Editing a nanobody against an archaeal acylphosphatase

The methionine that begins the chain of this Archaeoglobales acylphosphatase lay where a strand edge met an acidic helix, and a nanobody was modelled against that surface. The structures and binding outcomes described here all came from computation, and none was measured.

Target sequence: MRVEVYVEGVVQGVGFRYFTQRIAKEIGIKGFVKNLADGRVYIVADGDEEQLDKFLSYIKKGSRSSIVRRVEVREIEESEKFENFNIRF

Starting nanobody: DVQLQASGGGSVQAGGSLRLSCVASQNLSNFNILGWYRQVPGSQRERVALIAPSYITYAGSVEGRFTISRDNAKNSIYLQMNNLKPEDSAVYYCRAANGNDYWGQGTQVTVSS

Folding the sequences together gives this model.
Amino acid sequence: MRVEVYVEGVVQGVGFRYFTQRIAKEIGIKGFVKNLADGRVYIVADGDEEQLDKFLSYIKKGSRSSIVRRVEVREIEESEKFENFNIRF
Amino acid sequence: DVQLQASGGGSVQAGGSLRLSCVASQNLSNFNILGWYRQVPGSQRERVALIAPSYITYAGSVEGRFTISRDNAKNSIYLQMNNLKPEDSAVYYCRAANGNDYWGQGTQVTVSS
């Protein structure tokens, strides 16, 4: 299952993408995370329903320096294969 | 023993609405994944909507038109389907999972143009 995630809050310039990558790798989530020009963080996450549940629980809590105000989740079609979880710029 | 009974399907014209219901034989709190799926003959069963503890998600093709919900007091899972399209015609199956998968028997939805 693949989802796209939009994260709103104090989430850029605070180590949030690094935190996201660490959590993804620990759980086994594949995909990527990037900053958006509008100040949001964008995530593509590939995993099973339980892996995604655990992953998103951490994303909603955020990193120590971040403030997560809103998380939007939408299922998307698998079009690109991911072998790791990368930070994209 | 877990049983799921789906209902609420039927025929409707494009632009119409339907509400699907699925009654579980156990408390919904016994499951960590609840969902609705659909299948057209000759195709794989596809996810339509899921409820998990940390997220609710929808297939892109139904986003903004369908709403999944639950009523724990009635052990029931719902799918509110608005602005229906002919492409939504399928057999709809409810799912509950807790390490094991349990499926409803399906309910037919037919949308005519």

Numbering runs sequentially along each chain, with no antibody scheme. On the target, the helix presented E49, E50, L52, D53, L56, S57 and K60, and the strands presented M1, V3, V73, R74 and E75. The nanobody met them mostly with CDR2, helped by I33 in CDR1 and by two salt bridges, from framework R47 to target E75 and from CDR3 R95 to target E49. Each trial edited the template, meaning the best design up to that point, and was compared with it. Edits always refer to the nanobody.

Trial 1. Y55G with I56Q, both in CDR2, greatly reduced predicted binding, and the variant could not be placed reliably. Y55 had lain against target M1, L52, D53 and L56 and hydrogen-bonded to the backbone of E49, whereas I56 only grazed target V73. Glycine leaves nothing to cover that largely nonpolar patch, so losing the ring was the likelier cause, though the edits were not separated.

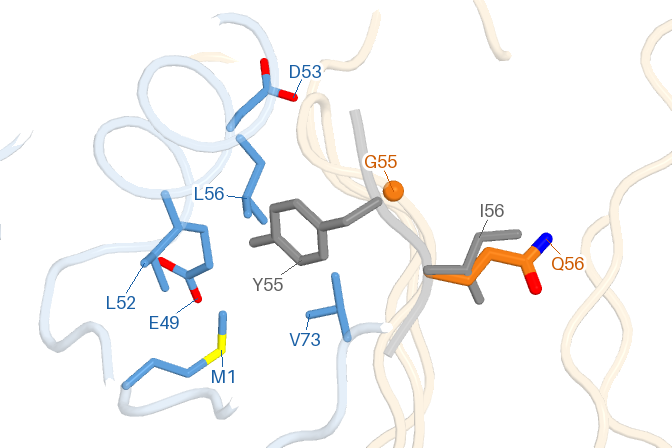
Y55G and I56Q laid onto the template's pose near target M1, E49, L52, D53, L56 and V73, with old side chains gray, new ones orange and target residues blue. Throughout, dashed lines are the polar contacts of just the one model drawn; some don't hold up in repeat predictions, and the text doesn't count them.

Trial 2. L50I, in CDR2, improved predicted binding and gave a new template. Leucine had touched target M1 and E49, and isoleucine kept only E49. Around it, nanobody I33 reached target E50, A52 met D53, and R47 formed a salt bridge with E49, while nanobody S54 left target S57 and T57 lost its hydrogen bond to the E75 backbone. The shifted branch point may have let the nanobody settle differently against the helix.

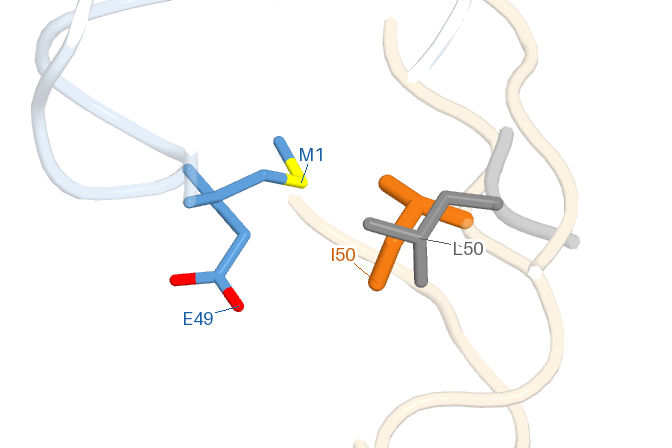
L50I beside target M1 and E49.

Trial 3. With S54A and T57V in CDR2, predicted binding was essentially unchanged, and the template stayed. Alanine gave up serine's side-chain hydrogen bonding to target D53 but kept the backbone bonds to D53 and K60, and it added S57 to its packing against D53 and L56. Valine leaned on target M1 and V73, which threonine had only brushed. The serine hydroxyl therefore looked dispensable.

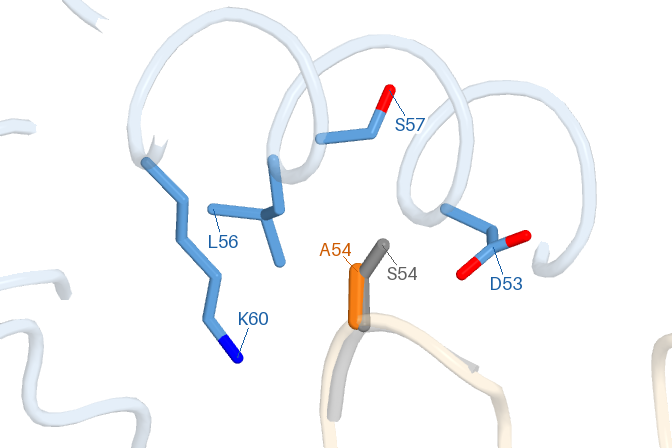
S54A among target D53, L56, S57 and K60.

Trial 4. The CDR2 pair P53Y and A59H underperformed badly in silico and yielded no dependable complex. P53 had rested against target D53, and A59 had been at the fringe of E75. Tyrosine may have been too bulky so close to the helix, or the loop may have missed proline's rigidity, but the histidine could also have contributed.

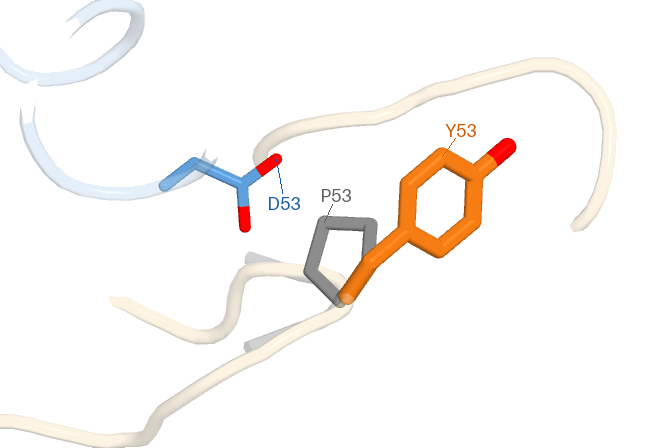
P53Y next to target D53.

Trial 5. Predicted binding fell sharply with I33Q in CDR1 and R95H in CDR3, leaving no convincing pose. I33 had lain against target E49 and E50, and R95 had paired with the E49 carboxylate. Histidine is shorter than arginine and mostly neutral, so it was a poor candidate for that salt bridge, while glutamine replaced a nonpolar surface with a polar one. Either loss could have mattered.

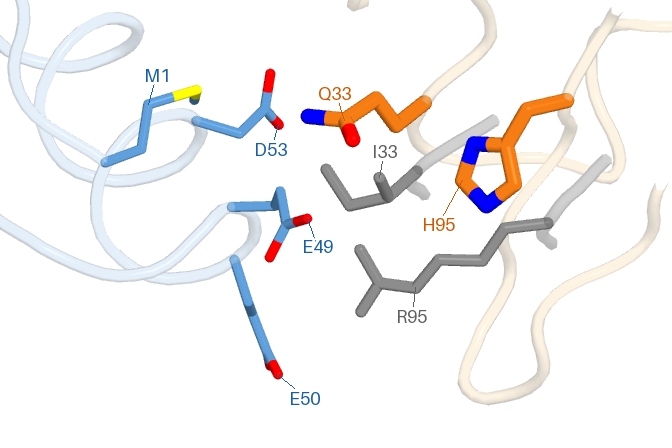
I33Q and R95H near target M1, E49, E50 and D53.

Trial 6. Y55I with T57V reduced predicted binding by a wide margin. Isoleucine still touched target L52, D53 and L56 and made a backbone hydrogen bond to D53, but it lost tyrosine's reach to M1 and V73 and the bond to the E49 backbone. Valine met target M1 and E75, and nanobody I33 and P53 lost hold of target E50 and D53, respectively. As T57V had been tolerated in trial 3, the likely lesson was that a short aliphatic side chain could not replace the ring.

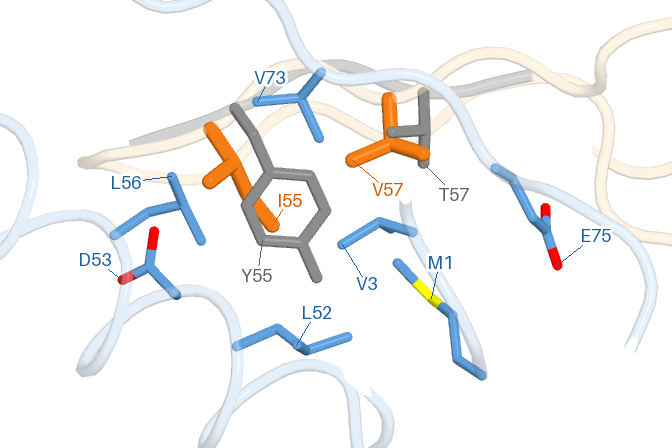
Y55I and T57V with target M1, V3, L52, D53, L56, V73 and E75.

Trial 7. T57V alone left predicted binding about the same and was not kept. Threonine had skimmed target M1, V3, V73 and E75, and valine, which has a methyl in place of the hydroxyl, sat more firmly on M1. This harmless exchange strengthened the case against Y55I in the previous trial.

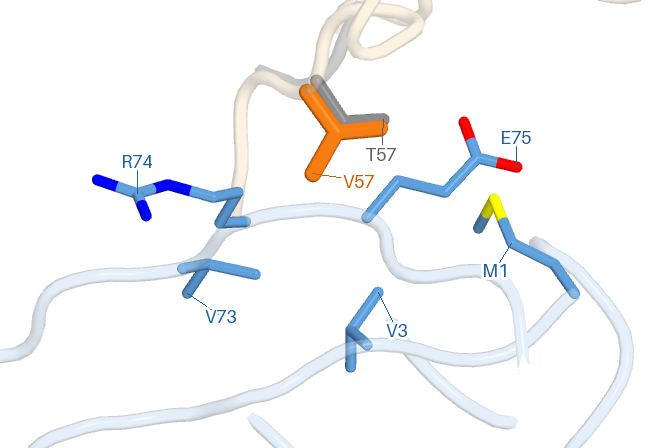
T57V facing target M1, V3, V73, R74 and E75.

Trial 8. A variant carrying P53L and S54D fell far short of the template in silico, with no trustworthy placement. Both positions had pressed against target D53, and S54 had hydrogen-bonded to it. Aspartate would have put one carboxylate beside another, making repulsion a plausible explanation, although the larger leucine may also have crowded the helix.

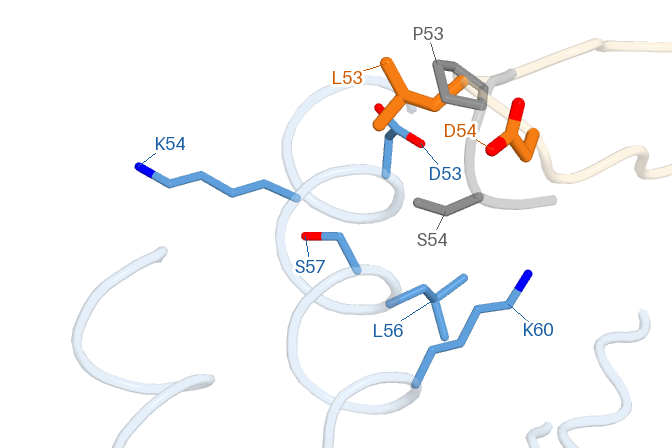
S54D and P53L laid onto the template's pose near target D53, K54, L56, S57 and K60.

Trial 9. N32T in CDR1, together with I50M, reduced predicted binding. Threonine lost asparagine's faint contact with target E50, and methionine touched both M1 and E49, as the original leucine had. Nanobody I33 and A52 lost the helix contacts gained in trial 2, and nanobody Y37 lost a hydrogen bond to target E49, while T57 regained its bond to the E75 backbone. This partial return to the starting arrangement may explain the decline.

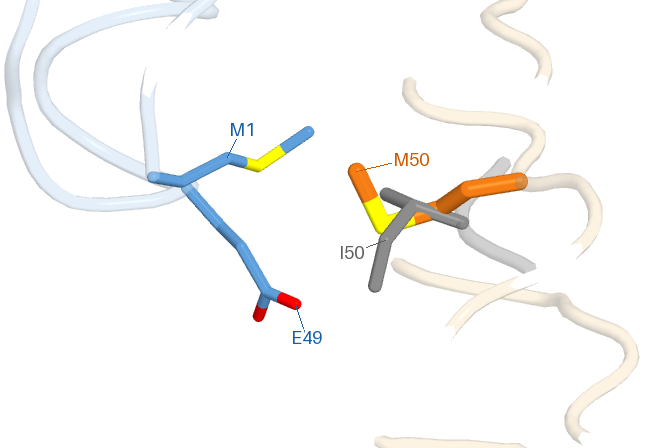
I50M beside target M1 and E49.

Trial 10. I33M with N98Y, in CDR3, underperformed in silico. Methionine kept target E49 and E50 and extended to D53, but nanobody A52 lost its own contact with D53. Tyrosine found no lasting partner where asparagine had grazed target E50, and the neighboring nanobody G99 lost a backbone hydrogen bond to E50. The longer side chain at 33 may simply have taken over a contact while CDR3 loosened.

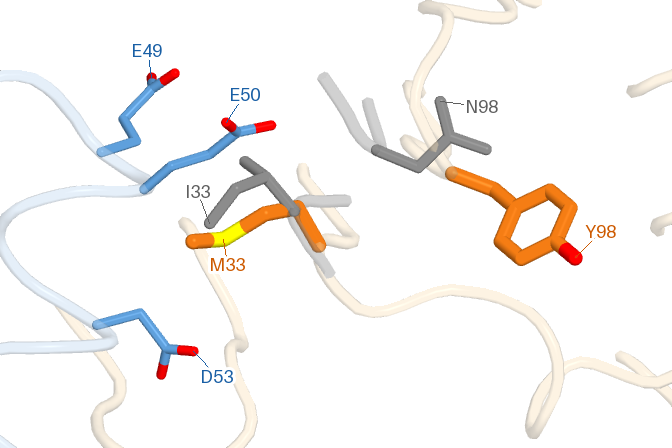
I33M and N98Y near target E49, E50 and D53.

Trial 11. Predicted binding was heavily reduced by S54G and Y58R in CDR2, and no reliable pose emerged. S54 had sat against target D53 and L56, with Y58 only just reaching E75. Since alanine had been tolerated at 54, the missing hydroxyl was an unlikely cause. Glycine also removes the beta carbon and frees the backbone, which could have unsettled the bonds to target D53 and K60, but the arginine's part remained unknown.

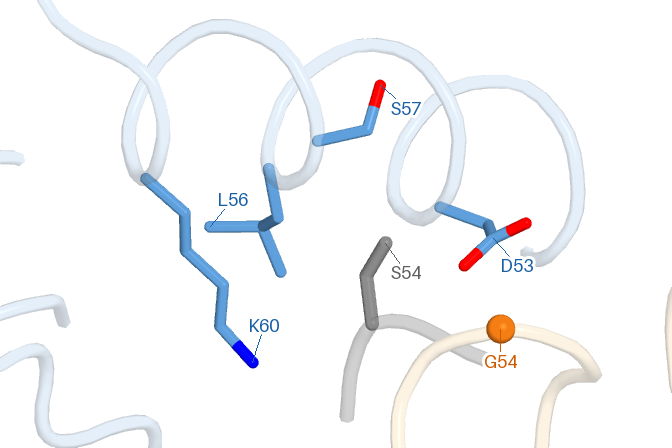
S54G laid onto the template's pose near target D53, L56, S57 and K60.

Trial 12. Y55T and Y58L together underperformed severely in silico, and the model offered no firm complex. Y58 had been marginal, at the edge of target E75, whereas Y55 had spanned the patch from M1 and V73 to L52 and L56. Threonine has a hydroxyl but lacks tyrosine's length and flat face, so the result fitted the earlier losses with small side chains there.

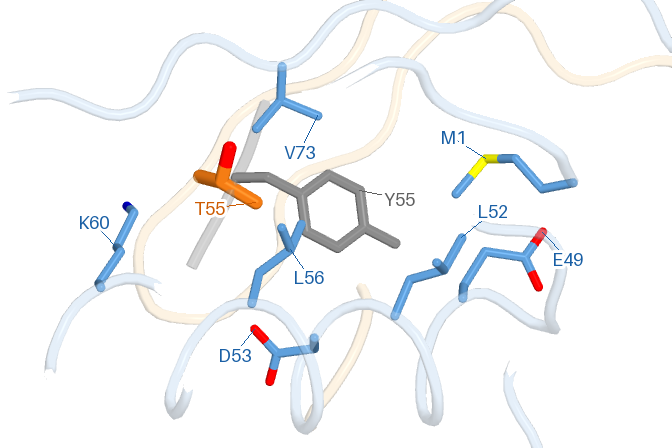
Y55T laid onto the template's pose near target M1, E49, L52, D53, L56, K60 and V73.

Trial 13. P53N with G99H, in CDR3, made no real difference to predicted binding, and neither was kept. Asparagine traded proline's packing against target D53 for a backbone hydrogen bond, which proline, having no amide hydrogen, cannot donate. Histidine lost glycine's backbone bond to target E50, while nanobody I33 gained contact with target D53. Proline was thus replaceable, suggesting that bulk or the accompanying edits lay behind trials 4 and 8.

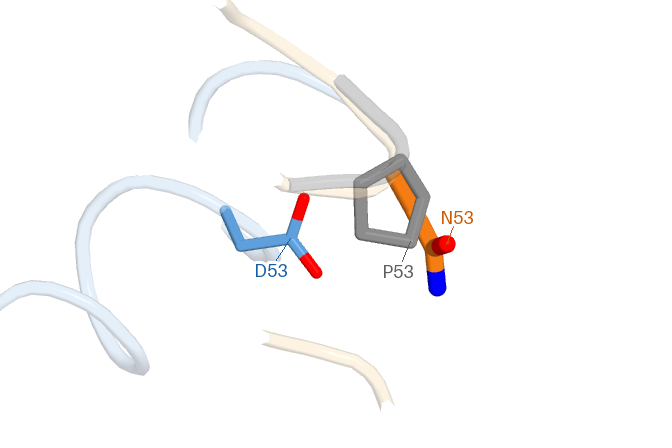
P53N next to target D53.

Trial 14. Y55F with A59G reduced predicted binding, though less than the other variants at 55 had. Phenylalanine preserved the packing against target M1, L52, D53, L56 and V73 but could not hydrogen-bond to the E49 backbone. Nanobody Y37 and I50 also let go of E49, and glycine lost alanine's light touch on target E75. The ring appeared to do much of tyrosine's work and the hydroxyl to add to it, although A59G may have shared the blame.

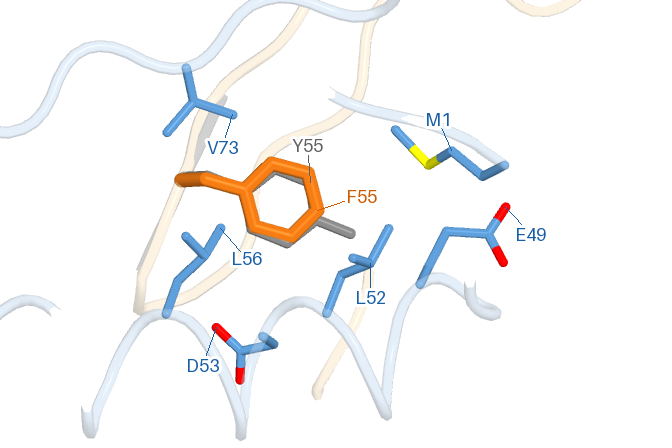
Y55F among target M1, E49, L52, D53, L56 and V73.

Trial 15. S54A with N98R outperformed the template in silico and replaced it. Alanine again kept the backbone bonds to target D53 and K60 and added packing against S57. Arginine, like asparagine, only grazed target E50, but nanobody N32 gained a hydrogen bond to that glutamate. Extra positive charge near an acidic helix could have helped without a salt bridge, though N98R was never tried alone.

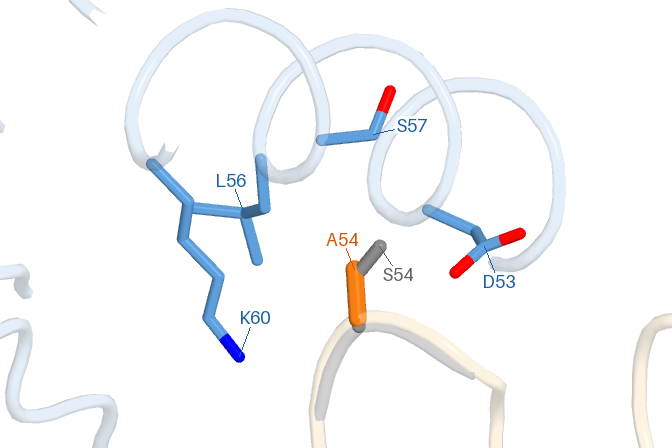
S54A among target D53, L56, S57 and K60.

Trial 16. I33R with A97N, in CDR3, brought a steep reduction in predicted binding and no credible pose. I33 had lain against target E49 and E50, with A97 at the margin of E50. Arginine might seem suited to glutamates, but their methylene groups also offer a nonpolar surface. Together with the glutamine and methionine variants, this suggested that 33 favored a compact hydrophobic residue, although each had come with a second edit.

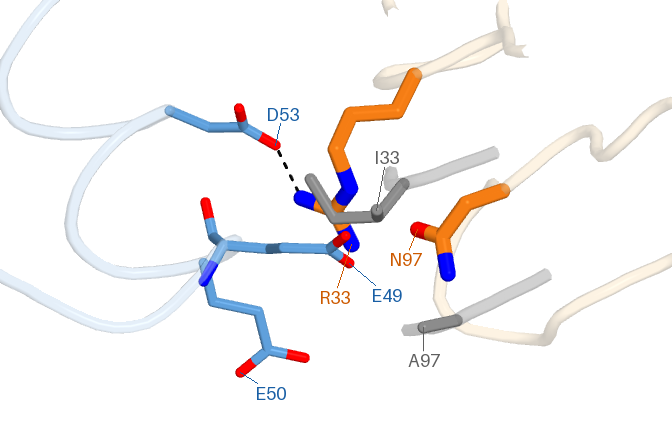
I33R and A97N near target E49, E50 and D53.

Trial 17. Predicted binding improved with I50L and T57V, and this variant became the template. The restored leucine touched target E49 without its original contact to M1, and valine rested against E75. Nanobody N32 lost its hydrogen bond to target E50, and Y37 and R47 lost their polar links to E49, so the contacts did not explain the gain. Leucine had earlier trailed isoleucine and T57V had been neutral, which implied that their effects depended on each other or on the intervening edits.

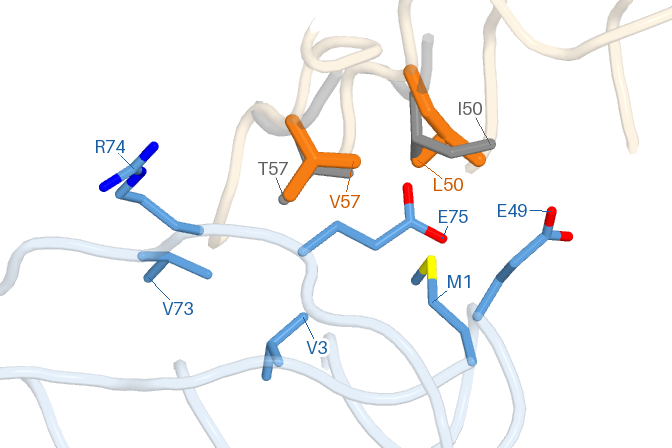
T57V and I50L with target M1, V3, E49, V73, R74 and E75.

Trial 18. The CDR3 edits R95L and R98K strongly reduced predicted binding, and the nanobody could not be positioned with confidence. Lysine preserved the charge at 98, which only brushed target E50, but leucine could not make R95's salt bridge to target E49. As in trial 5, losing that bridge was a likely cause.

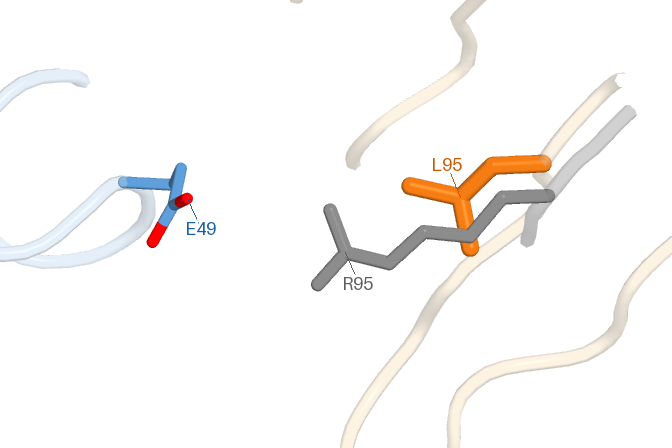
R95L beside target E49.

Trial 19. A52F in CDR2 with G99R in CDR3 underperformed by a large margin in silico, giving no well-defined complex. A52 had fitted against target D53, and G99 had lightly touched E50. A phenyl ring may have found no room in the alanine's place. Position 99 had accepted histidine earlier, which made A52F the stronger suspect without clearing the arginine.

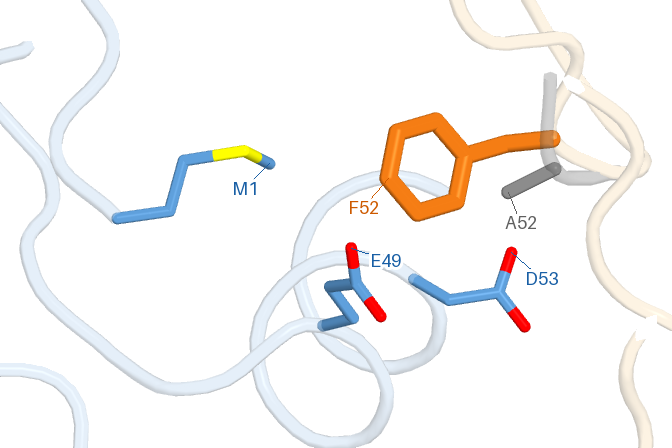
A52F near target M1, E49 and D53.

The best design came from trial 17. It differed from the start by S54A, T57V and N98R, with position 50 back at leucine, and it far outperformed the start in silico. Its interface was modelled with confidence and included a salt bridge from framework E63 to target R74.

Final nanobody: DVQLQASGGGSVQAGGSLRLSCVASQNLSNFNILGWYRQVPGSQRERVALIAPAYIVYAGSVEGRFTISRDNAKNSIYLQMNNLKPEDSAVYYCRAARGNDYWGQGTQVTVSS

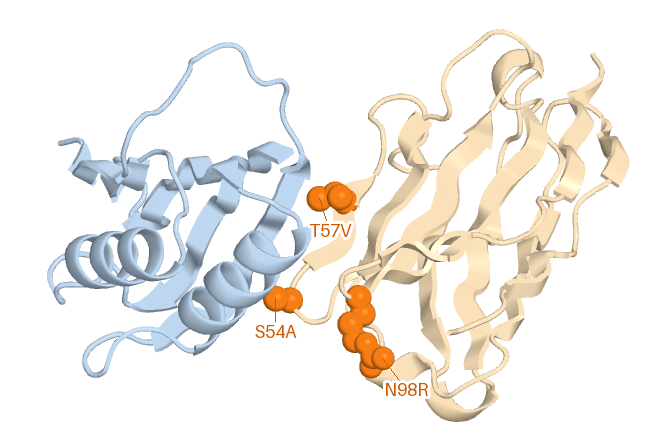
The whole final complex, with the target pale blue, the nanobody pale orange and side chains that differ from the start as orange spheres.

Taken together, the predictions favored a tyrosine at nanobody position 55, its ring covering target M1, L52, D53, L56 and V73 and its hydroxyl reaching the E49 backbone. They favored compact residues at 52 to 54 against target D53, with alanine sufficient at 54, whose backbone bonded to target D53 and K60. Around target E49 they favored arginine at 95 for the salt bridge, isoleucine at 33, and leucine or isoleucine at 50, depending on context. At the rim, the best model had nanobody R47 and V57 at target E75 and an arginine at 98 near E50. The things to avoid, inferred mostly from paired edits, were a small side chain at 55, bulk at 52 or 53, aspartate or glycine at 54, a polar or longer residue at 33, and loss of the charge at 95.